Side-chain swaps in a minibinder against a Thermoprotei nucleotidyl transferase domain protein

The target was the polymerase nucleotidyl transferase domain-containing protein from Thermoprotei.

Target sequence: MYDRWLEALRELTRWKEAEASRLIEELCRNALVVVLFGSRARGDFTPLSDWDLLAVIERGEYRLEQRRIGQVVWLPLDKLEEVLERSMVILDAVVDGRPLCGDFEVFARIKAEVEEYIKRRGLVRTRHGWVAAP

Starting minibinder sequence: SKYSKKELREFIKEGTEAVKEAEKKGEEEIAVAFLNVIVELNKAAGEPKKAAKVEARVEELVKSGKVSKATADQYKKAFGSNEELFDSFLSKV

Modelled complex:
Amino acid sequence: MYDRWLEALRELTRWKEAEASRLIEELCRNALVVVLFGSRARGDFTPLSDWDLLAVIERGEYRLEQRRIGQVVWLPLDKLEEVLERSMVILDAVVDGRPLCGDFEVFARIKAEVEEYIKRRGLVRTRHGWVAAP
Amino acid sequence: SKYSKKELREFIKEGTEAVKEAEKKGEEEIAVAFLNVIVELNKAAGEPKKAAKVEARVEELVKSGKVSKATADQYKKAFGSNEELFDSFLSKV
Repeated sequence: MYDRWLEALRELTRWKEAEASRLIEELCRNALVVVLFGSRARGDFTPLSDWDLLAVIERGEYRLEQRRIGQVVWLPLDKLEEVLERSMVILDAVVDGRPLCGDFEVFARIKAEVEEYIKRRGLVRTRHGWVAAP
Repeated sequence: SKYSKKELREFIKEGTEAVKEAEKKGEEEIAVAFLNVIVELNKAAGEPKKAAKVEARVEELVKSGKVSKATADQYKKAFGSNEELFDSFLSKV
């Protein structure tokens, strides 16, 4: 019983890592830059934690795509300013994010723009999201 | 997975005993890891919609001092949609 559950843990861990590797490779072929965010980027994760990935594309639609192993957030670069006004996910993703592949300078420029947006709007990070400072 | 939903649920019930064994051994990290396996298996097996009821019961365990807040958060994740599994885990049968 106990040993079977240790093996189940190993098998699911290997499966999730293999699926993540395949997904990251797919995204790296199709995006300008792929960025890891969430608990895995912050270092407060377990082996079975979700993989949260930001895929930056030049044009397209902002959307969240659920996968069995986590989520992919598709960010069209030509709509970054629009997305910043309506989504706190991008604020978290960029602040926590660690680029995995692609053009890291594209991510650096996004990060600079997001940080300037946060400063301009006086946003502070709380446990419940980003809110304007008094 | 190749397993039926019934087989997955039976395996998940076995996992509640593995969690208890890890806790008894003082192996908190393994107990948390097993709870996370239960979370993944619940996704494959389909979840009943009873999350609020389990959450209230877990909060009572915290108030009575029977579990830590950190452990309670893991119980909510693993059992939050499956009151039958939670009952099995508590050995109330």

All structures and binding effects described here were predicted by a model, and experiments might show something different.

Trial 1 made the swap E17D in the binder's first helix. By the model's reckoning, the variant bound about as well as the parent sequence, here the starting design. The parent had no reliable placement on the target, and the shorter, still acidic Asp17 found no lasting partner there. The swap was not kept.

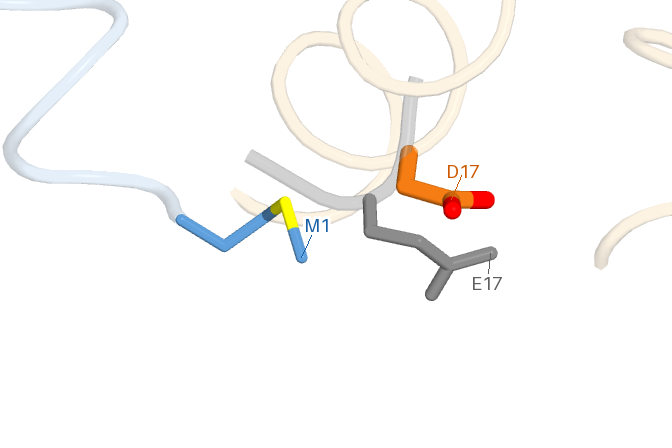
Close-up of E17D near target Met1, with the old side chain in gray, the new one in orange and target residues in blue. In every panel, a dashed line is a polar contact in that particular model; the discussion ignores those that don't recur across predictions.

Trial 2 made Q74E+S81G, both in helix 4. With this pair, the binder was predicted to hold the target more tightly, and the variant became the parent sequence. The binder now had a definite position on the target, but neither Glu74 nor Gly81 made a consistent contact. The contacts therefore did not explain the gain, and neither swap could be credited alone.

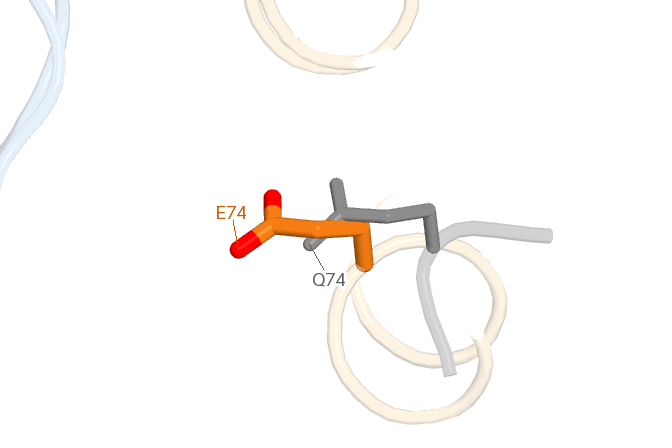
Close-up of Q74E, with no target residue near enough to be drawn.

Trial 3 combined V32K+K69E, in helices 2 and 4. In the prediction, the variant looked neither better nor worse than the parent sequence. Val32 had only grazed target Thr46, whereas Lys32 rested against it and hydrogen-bonded to the backbone of target Asp44. Glu69 removed a positive charge from beside target Arg127 and made a backbone hydrogen bond with that residue. These seemingly favorable changes brought no net benefit, and the pair was dropped.

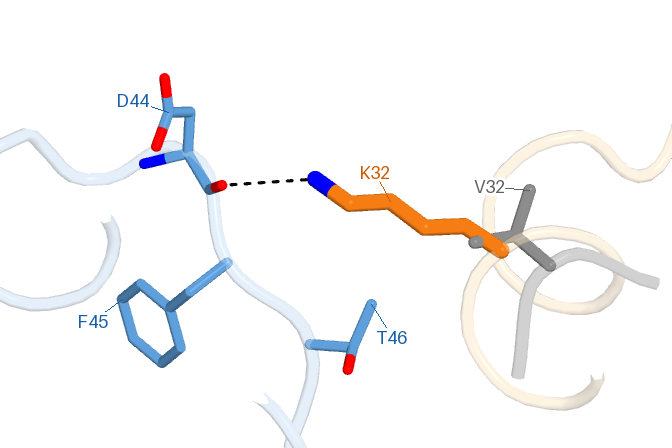
Close-up of V32K with target Asp44, Phe45 and Thr46.

Trial 4 made V37P+E47D, in helix 2 and a loop. The predicted effect was much stronger binding, and both swaps were carried forward. Val37 had lain against target Trp5, Leu9, Leu12 and Leu48. Pro37 touched only Trp5, and Asp47 had no lasting contact.

The binder as a whole shifted. Its Phe11 left target Arg4 and Trp5, and its Glu14 left Trp5, while its Lys25, Ile30 and Phe34 gained contacts with target Tyr2, Leu6 and Leu9, respectively. Proline can bend a helix and may have encouraged a better fit, although it was not tested apart from E47D.

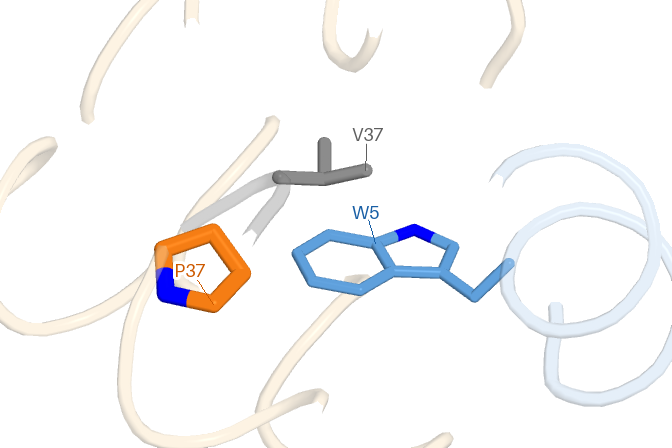
Close-up of V37P with target Trp5, the old binder superimposed on the new pose.

Trial 5 made K92L in helix 5. Put simply, the swap made the modelled binder stick more tightly, and it joined the parent sequence. Lys92 had touched target Ala8 and Glu11 and formed a salt bridge with the latter. Leu92 gave up the bridge, kept both neighbors and also reached target Leu12. A nonpolar side chain probably suited this partly hydrophobic face of the target helix better than a charged one.

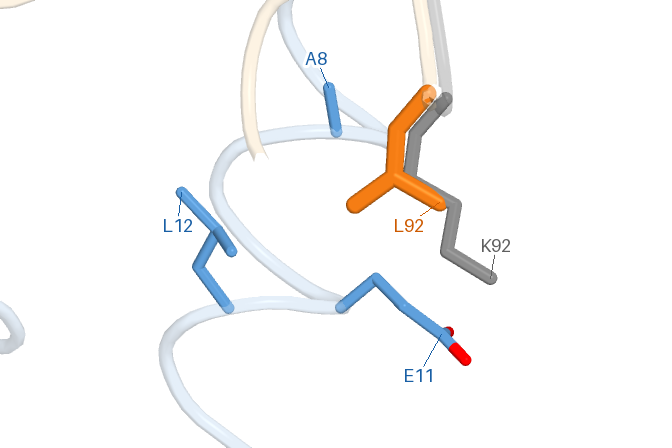
Close-up of K92L with target Ala8, Glu11 and Leu12.

Trial 6 changed the same position with L92R. The model rated the variant a weaker binder than the parent sequence, so Leu92 stayed. Arg92 touched target Ala8, Glu11 and Leu12, as leucine had, and restored the salt bridge to Glu11. Reaching Leu12 was evidently not enough. For both lysine and arginine, the cost of partly burying a charge may have outweighed the ion pair.

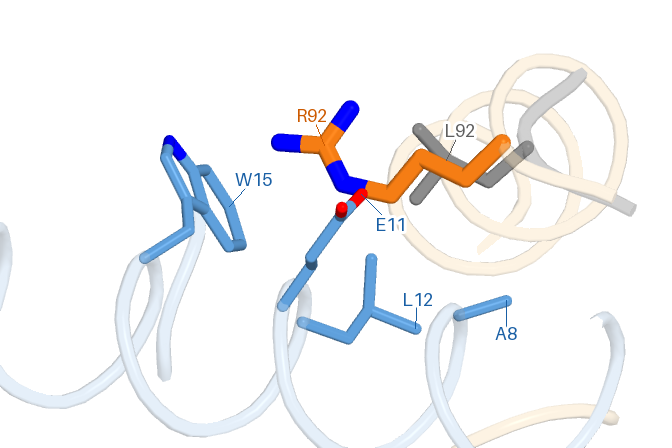
Close-up of L92R with target Ala8, Glu11, Leu12 and Trp15.

Trial 7 made G46V+E74A, in a loop and helix 4. With these swaps, the binder was predicted to bind far less tightly, and they were discarded. In the parent sequence, Glu74 by now hydrogen-bonded to target Ser39 and Ser49, while Gly46 had no regular partner. The variant could not be placed reliably. Alanine's inability to make those bonds was a plausible cause, but valine might also have strained a loop that needed glycine's flexibility.

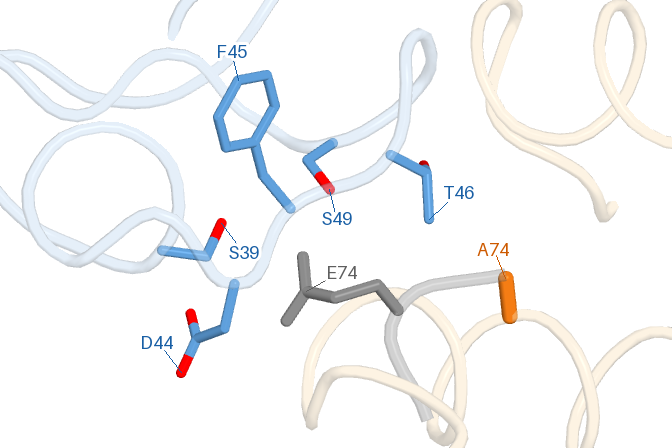
Close-up of E74A, superimposed on the earlier design's pose, with target Ser39, Asp44, Phe45, Thr46 and Ser49.

Trial 8 made F89W+V93R near the binder's C terminus. The variant looked like a worse binder than the parent sequence in the model and was set aside. Phe89 had fitted among target Trp5, Ala8, Leu9 and Leu12. The larger Trp89 kept only Trp5 and Leu12, and binder Phe79 also lost target Leu9. Arg93 still touched target Trp5 but brought a positive charge close to target Arg4. Poorer packing, repulsion or both could have been responsible.

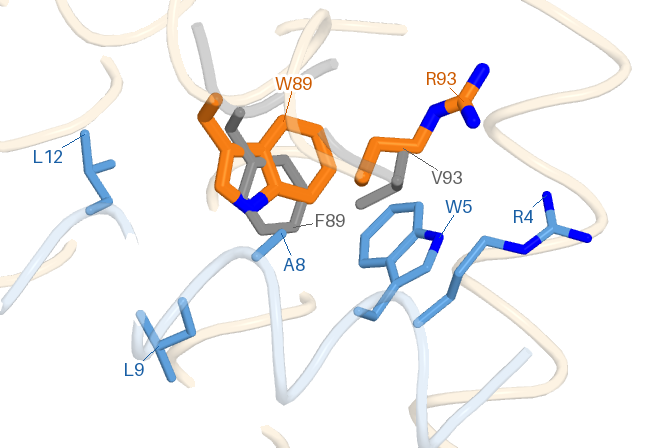
Close-up of F89W+V93R with target Arg4, Trp5, Ala8, Leu9 and Leu12.

Trial 9 made F34V in helix 2. The expected effect was much weaker binding, and the swap was rejected. The Phe34 ring had nestled against target Tyr2, Trp5, Leu6 and Leu9, and with valine the model found no dependable binding arrangement. Valine is also hydrophobic, but it is short and branches close to the backbone, so it probably could not span this patch.

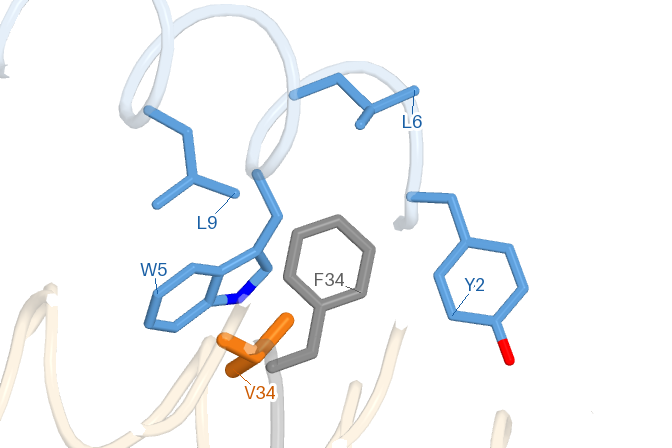
Close-up of F34V with target Tyr2, Trp5, Leu6 and Leu9.

Trial 10 combined G15A+F34Y, in helices 1 and 2. In short, the pair was predicted to make the binder stick far less tightly, and it was not kept. Gly15 had just brushed target Trp5, part of the same patch that Phe34 occupied, and the variant's position became uncertain. Tyrosine may have pushed a polar hydroxyl into nonpolar surroundings, or alanine's methyl may have crowded Trp5. The trial could not separate these explanations.

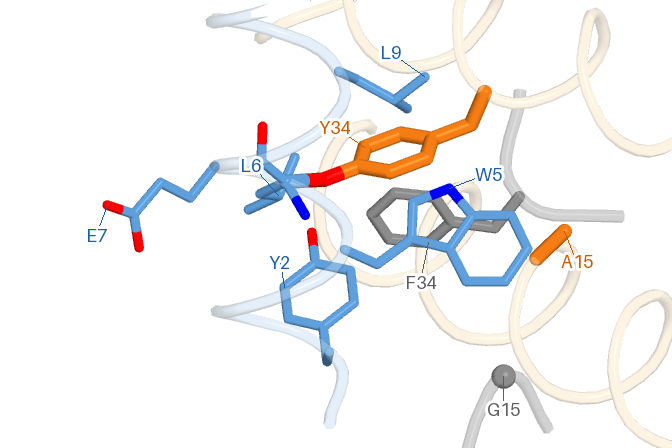
Close-up of G15A+F34Y with target Tyr2, Trp5, Leu6, Glu7 and Leu9.

Trial 11 made E27Q in the loop after helix 1. As the model judged it, the variant was about as good a binder as the parent sequence, which was retained. Gln27 hydrogen-bonded to target Tyr2 as Glu27 had, suggesting that this contact did not need a negative charge.

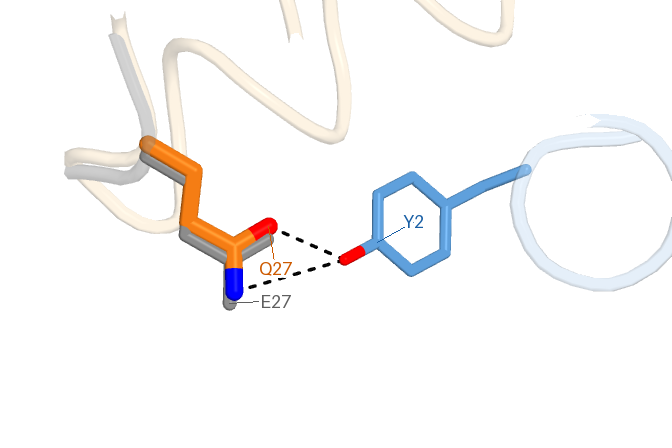
Close-up of E27Q with target Tyr2.

Trial 12 made E74Q, restoring the starting residue at that position. With this swap, the computed binding was far weaker, so Glu74 stayed. Glutamate had hydrogen-bonded to target Ser39 and Ser49, whereas the glutamine variant had no well-defined place on the target. The two side chains are nearly the same size, which pointed to the charged carboxylate, a strong acceptor for serine hydroxyls, as the important feature.

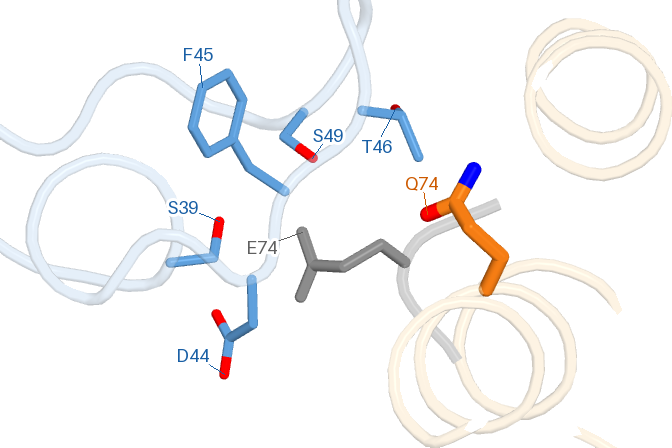
Close-up of E74Q with target Ser39, Asp44, Phe45, Thr46 and Ser49.

Trial 13 made K25M in helix 1. The modelled variant looked no better or worse than the parent sequence and was not adopted. Met25 leaned on target Tyr2 as Lys25 had, probably because either long side chain could cover part of the ring. Nearby, binder Ile30 gained contact with Tyr2, while binder Glu27 lost its hydrogen bond to it.

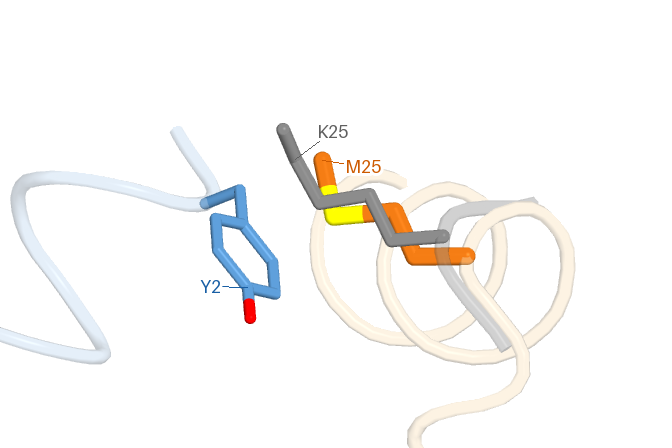
Close-up of K25M with target Tyr2.

Trial 14 made E74G. Its likely effect, according to the model, was much weaker binding, and it was discarded. Glycine had no side chain to offer target Ser39 and Ser49, and the binder no longer docked convincingly. Glycine can also loosen a helix, but the similar result with glutamine made the missing carboxylate the simpler explanation.

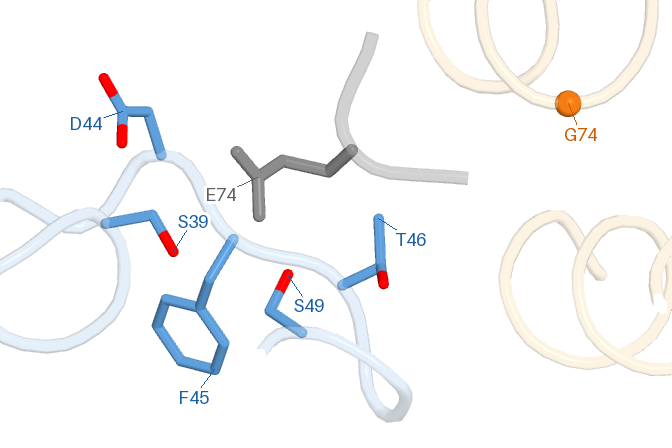
Close-up of E74G, superimposed on the earlier design's pose, with target Ser39, Asp44, Phe45, Thr46 and Ser49.

Trial 15 made F34M+N82G, in helix 2 and the loop before helix 5. In plain terms, the binder was predicted to stick about as before, and the parent sequence stood. Met34 preserved phenylalanine's contacts with target Tyr2, Trp5, Leu6 and Leu9, while Gly82 gave up only a glancing touch on target Arg68. Set beside the valine and tyrosine variants, this suggested that position 34 needed nonpolar reach more than an aromatic ring.

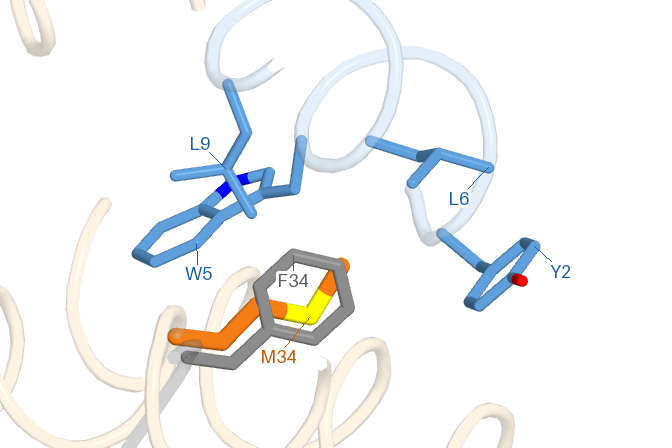
Close-up of F34M with target Tyr2, Trp5, Leu6 and Leu9.

Trial 16 combined E21W+E74F, in helices 1 and 4. With both swaps, the binder appeared in the model to bind far less tightly, and neither was kept. Trp21 lay against target Tyr2 as Glu21 had, though binder Glu27 lost its hydrogen bond there. Phe74 rested on target Asp44 and Thr46 in place of glutamate's bonds to Ser39 and Ser49. The single swaps at position 74 made that exchange the likelier cause, without clearing Trp21.

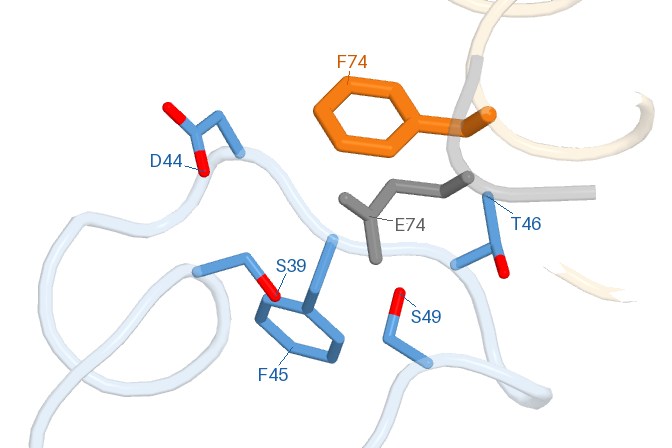
Close-up of E74F with target Ser39, Asp44, Phe45, Thr46 and Ser49.

Trial 17 made E14Q+E17R in helix 1. The variant looked about level with the parent sequence in predicted binding and was not carried forward. Gln14 kept glutamate's contact with target Met1. Glu17 had only skimmed that residue, and Arg17 had no lasting partner. Charge on this stretch of the binder seemed to matter little.

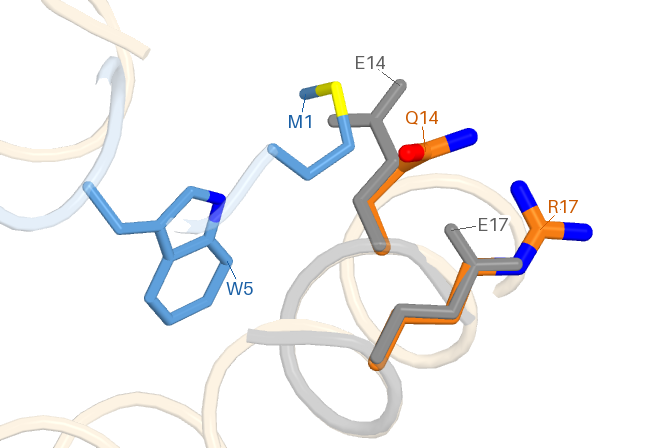
Close-up of E14Q+E17R with target Met1 and Trp5.

Trial 18 made I30F+S88Y, in helices 2 and 5. The computed effect was neither stronger nor weaker binding, so the parent sequence was unchanged. Both original residues had made only marginal contact. Phe30 settled against target Leu6, and Tyr88 lay on target Leu12 and Trp15 and hydrogen-bonded to target Glu11. However, binder Leu92 lost target Leu12 and binder Glu27 lost its bond to target Tyr2, so gains and losses may have cancelled.

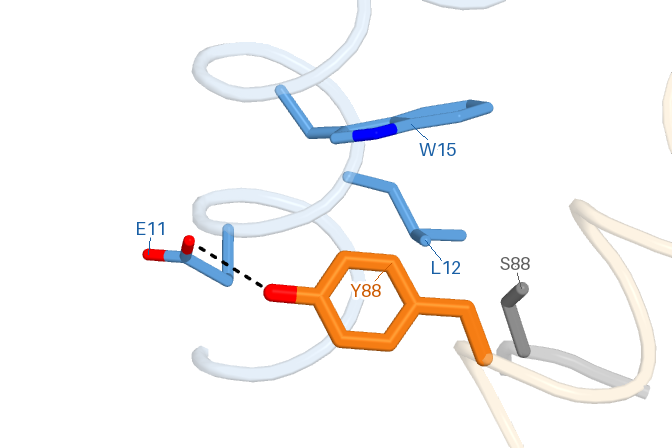
Close-up of S88Y with target Glu11, Leu12 and Trp15.

The best design overall came from trial 5 and carried V37P+E47D+Q74E+S81G+K92L. It was predicted to bind far better than the starting design, with a confidently modelled interface.

Final sequence: SKYSKKELREFIKEGTEAVKEAEKKGEEEIAVAFLNPIVELNKAAGDPKKAAKVEARVEELVKSGKVSKATADEYKKAFGGNEELFDSFLSLV

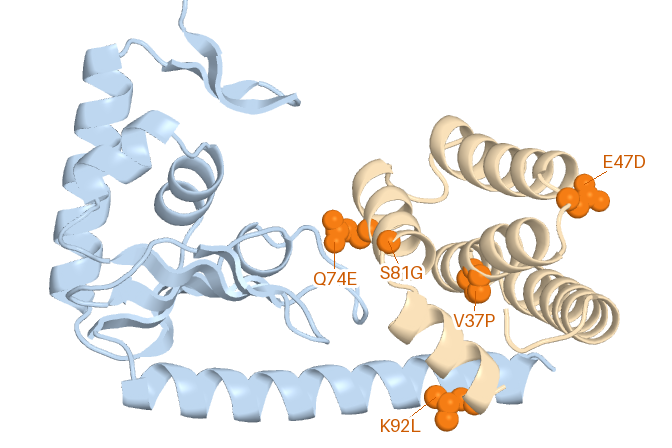
The whole final complex, with the target in pale blue, the binder in pale orange and the side chains that differ from the start as orange spheres.

The predictions favored a binder that covered target Tyr2, Trp5, Leu6, Ala8, Leu9 and Leu12 with well-fitted nonpolar side chains. Binder position 34 called for a large hydrophobic residue, phenylalanine or apparently methionine, and position 92 did better with leucine than with lysine or arginine. Phe89 and Val93 also met this helix, as did Pro37, which arrived in a pair of swaps that gave a large predicted gain. On a second patch, the predictions strongly favored glutamate at binder position 74, bonded to target Ser39 and Ser49, while binder Tyr75, Ala78 and Phe79, which were never varied, covered target Leu48.

The changes to avoid, on these predictions, were replacing Glu74, even with glutamine, shortening position 34 to valine, and trading Leu92 for a salt bridge. G15A+F34Y and F89W+V93R were also unfavorable as pairs. Binder positions 14, 17, 25, 27, 30 and 88 tolerated the swaps tried, but extra contacts there did not improve predicted binding.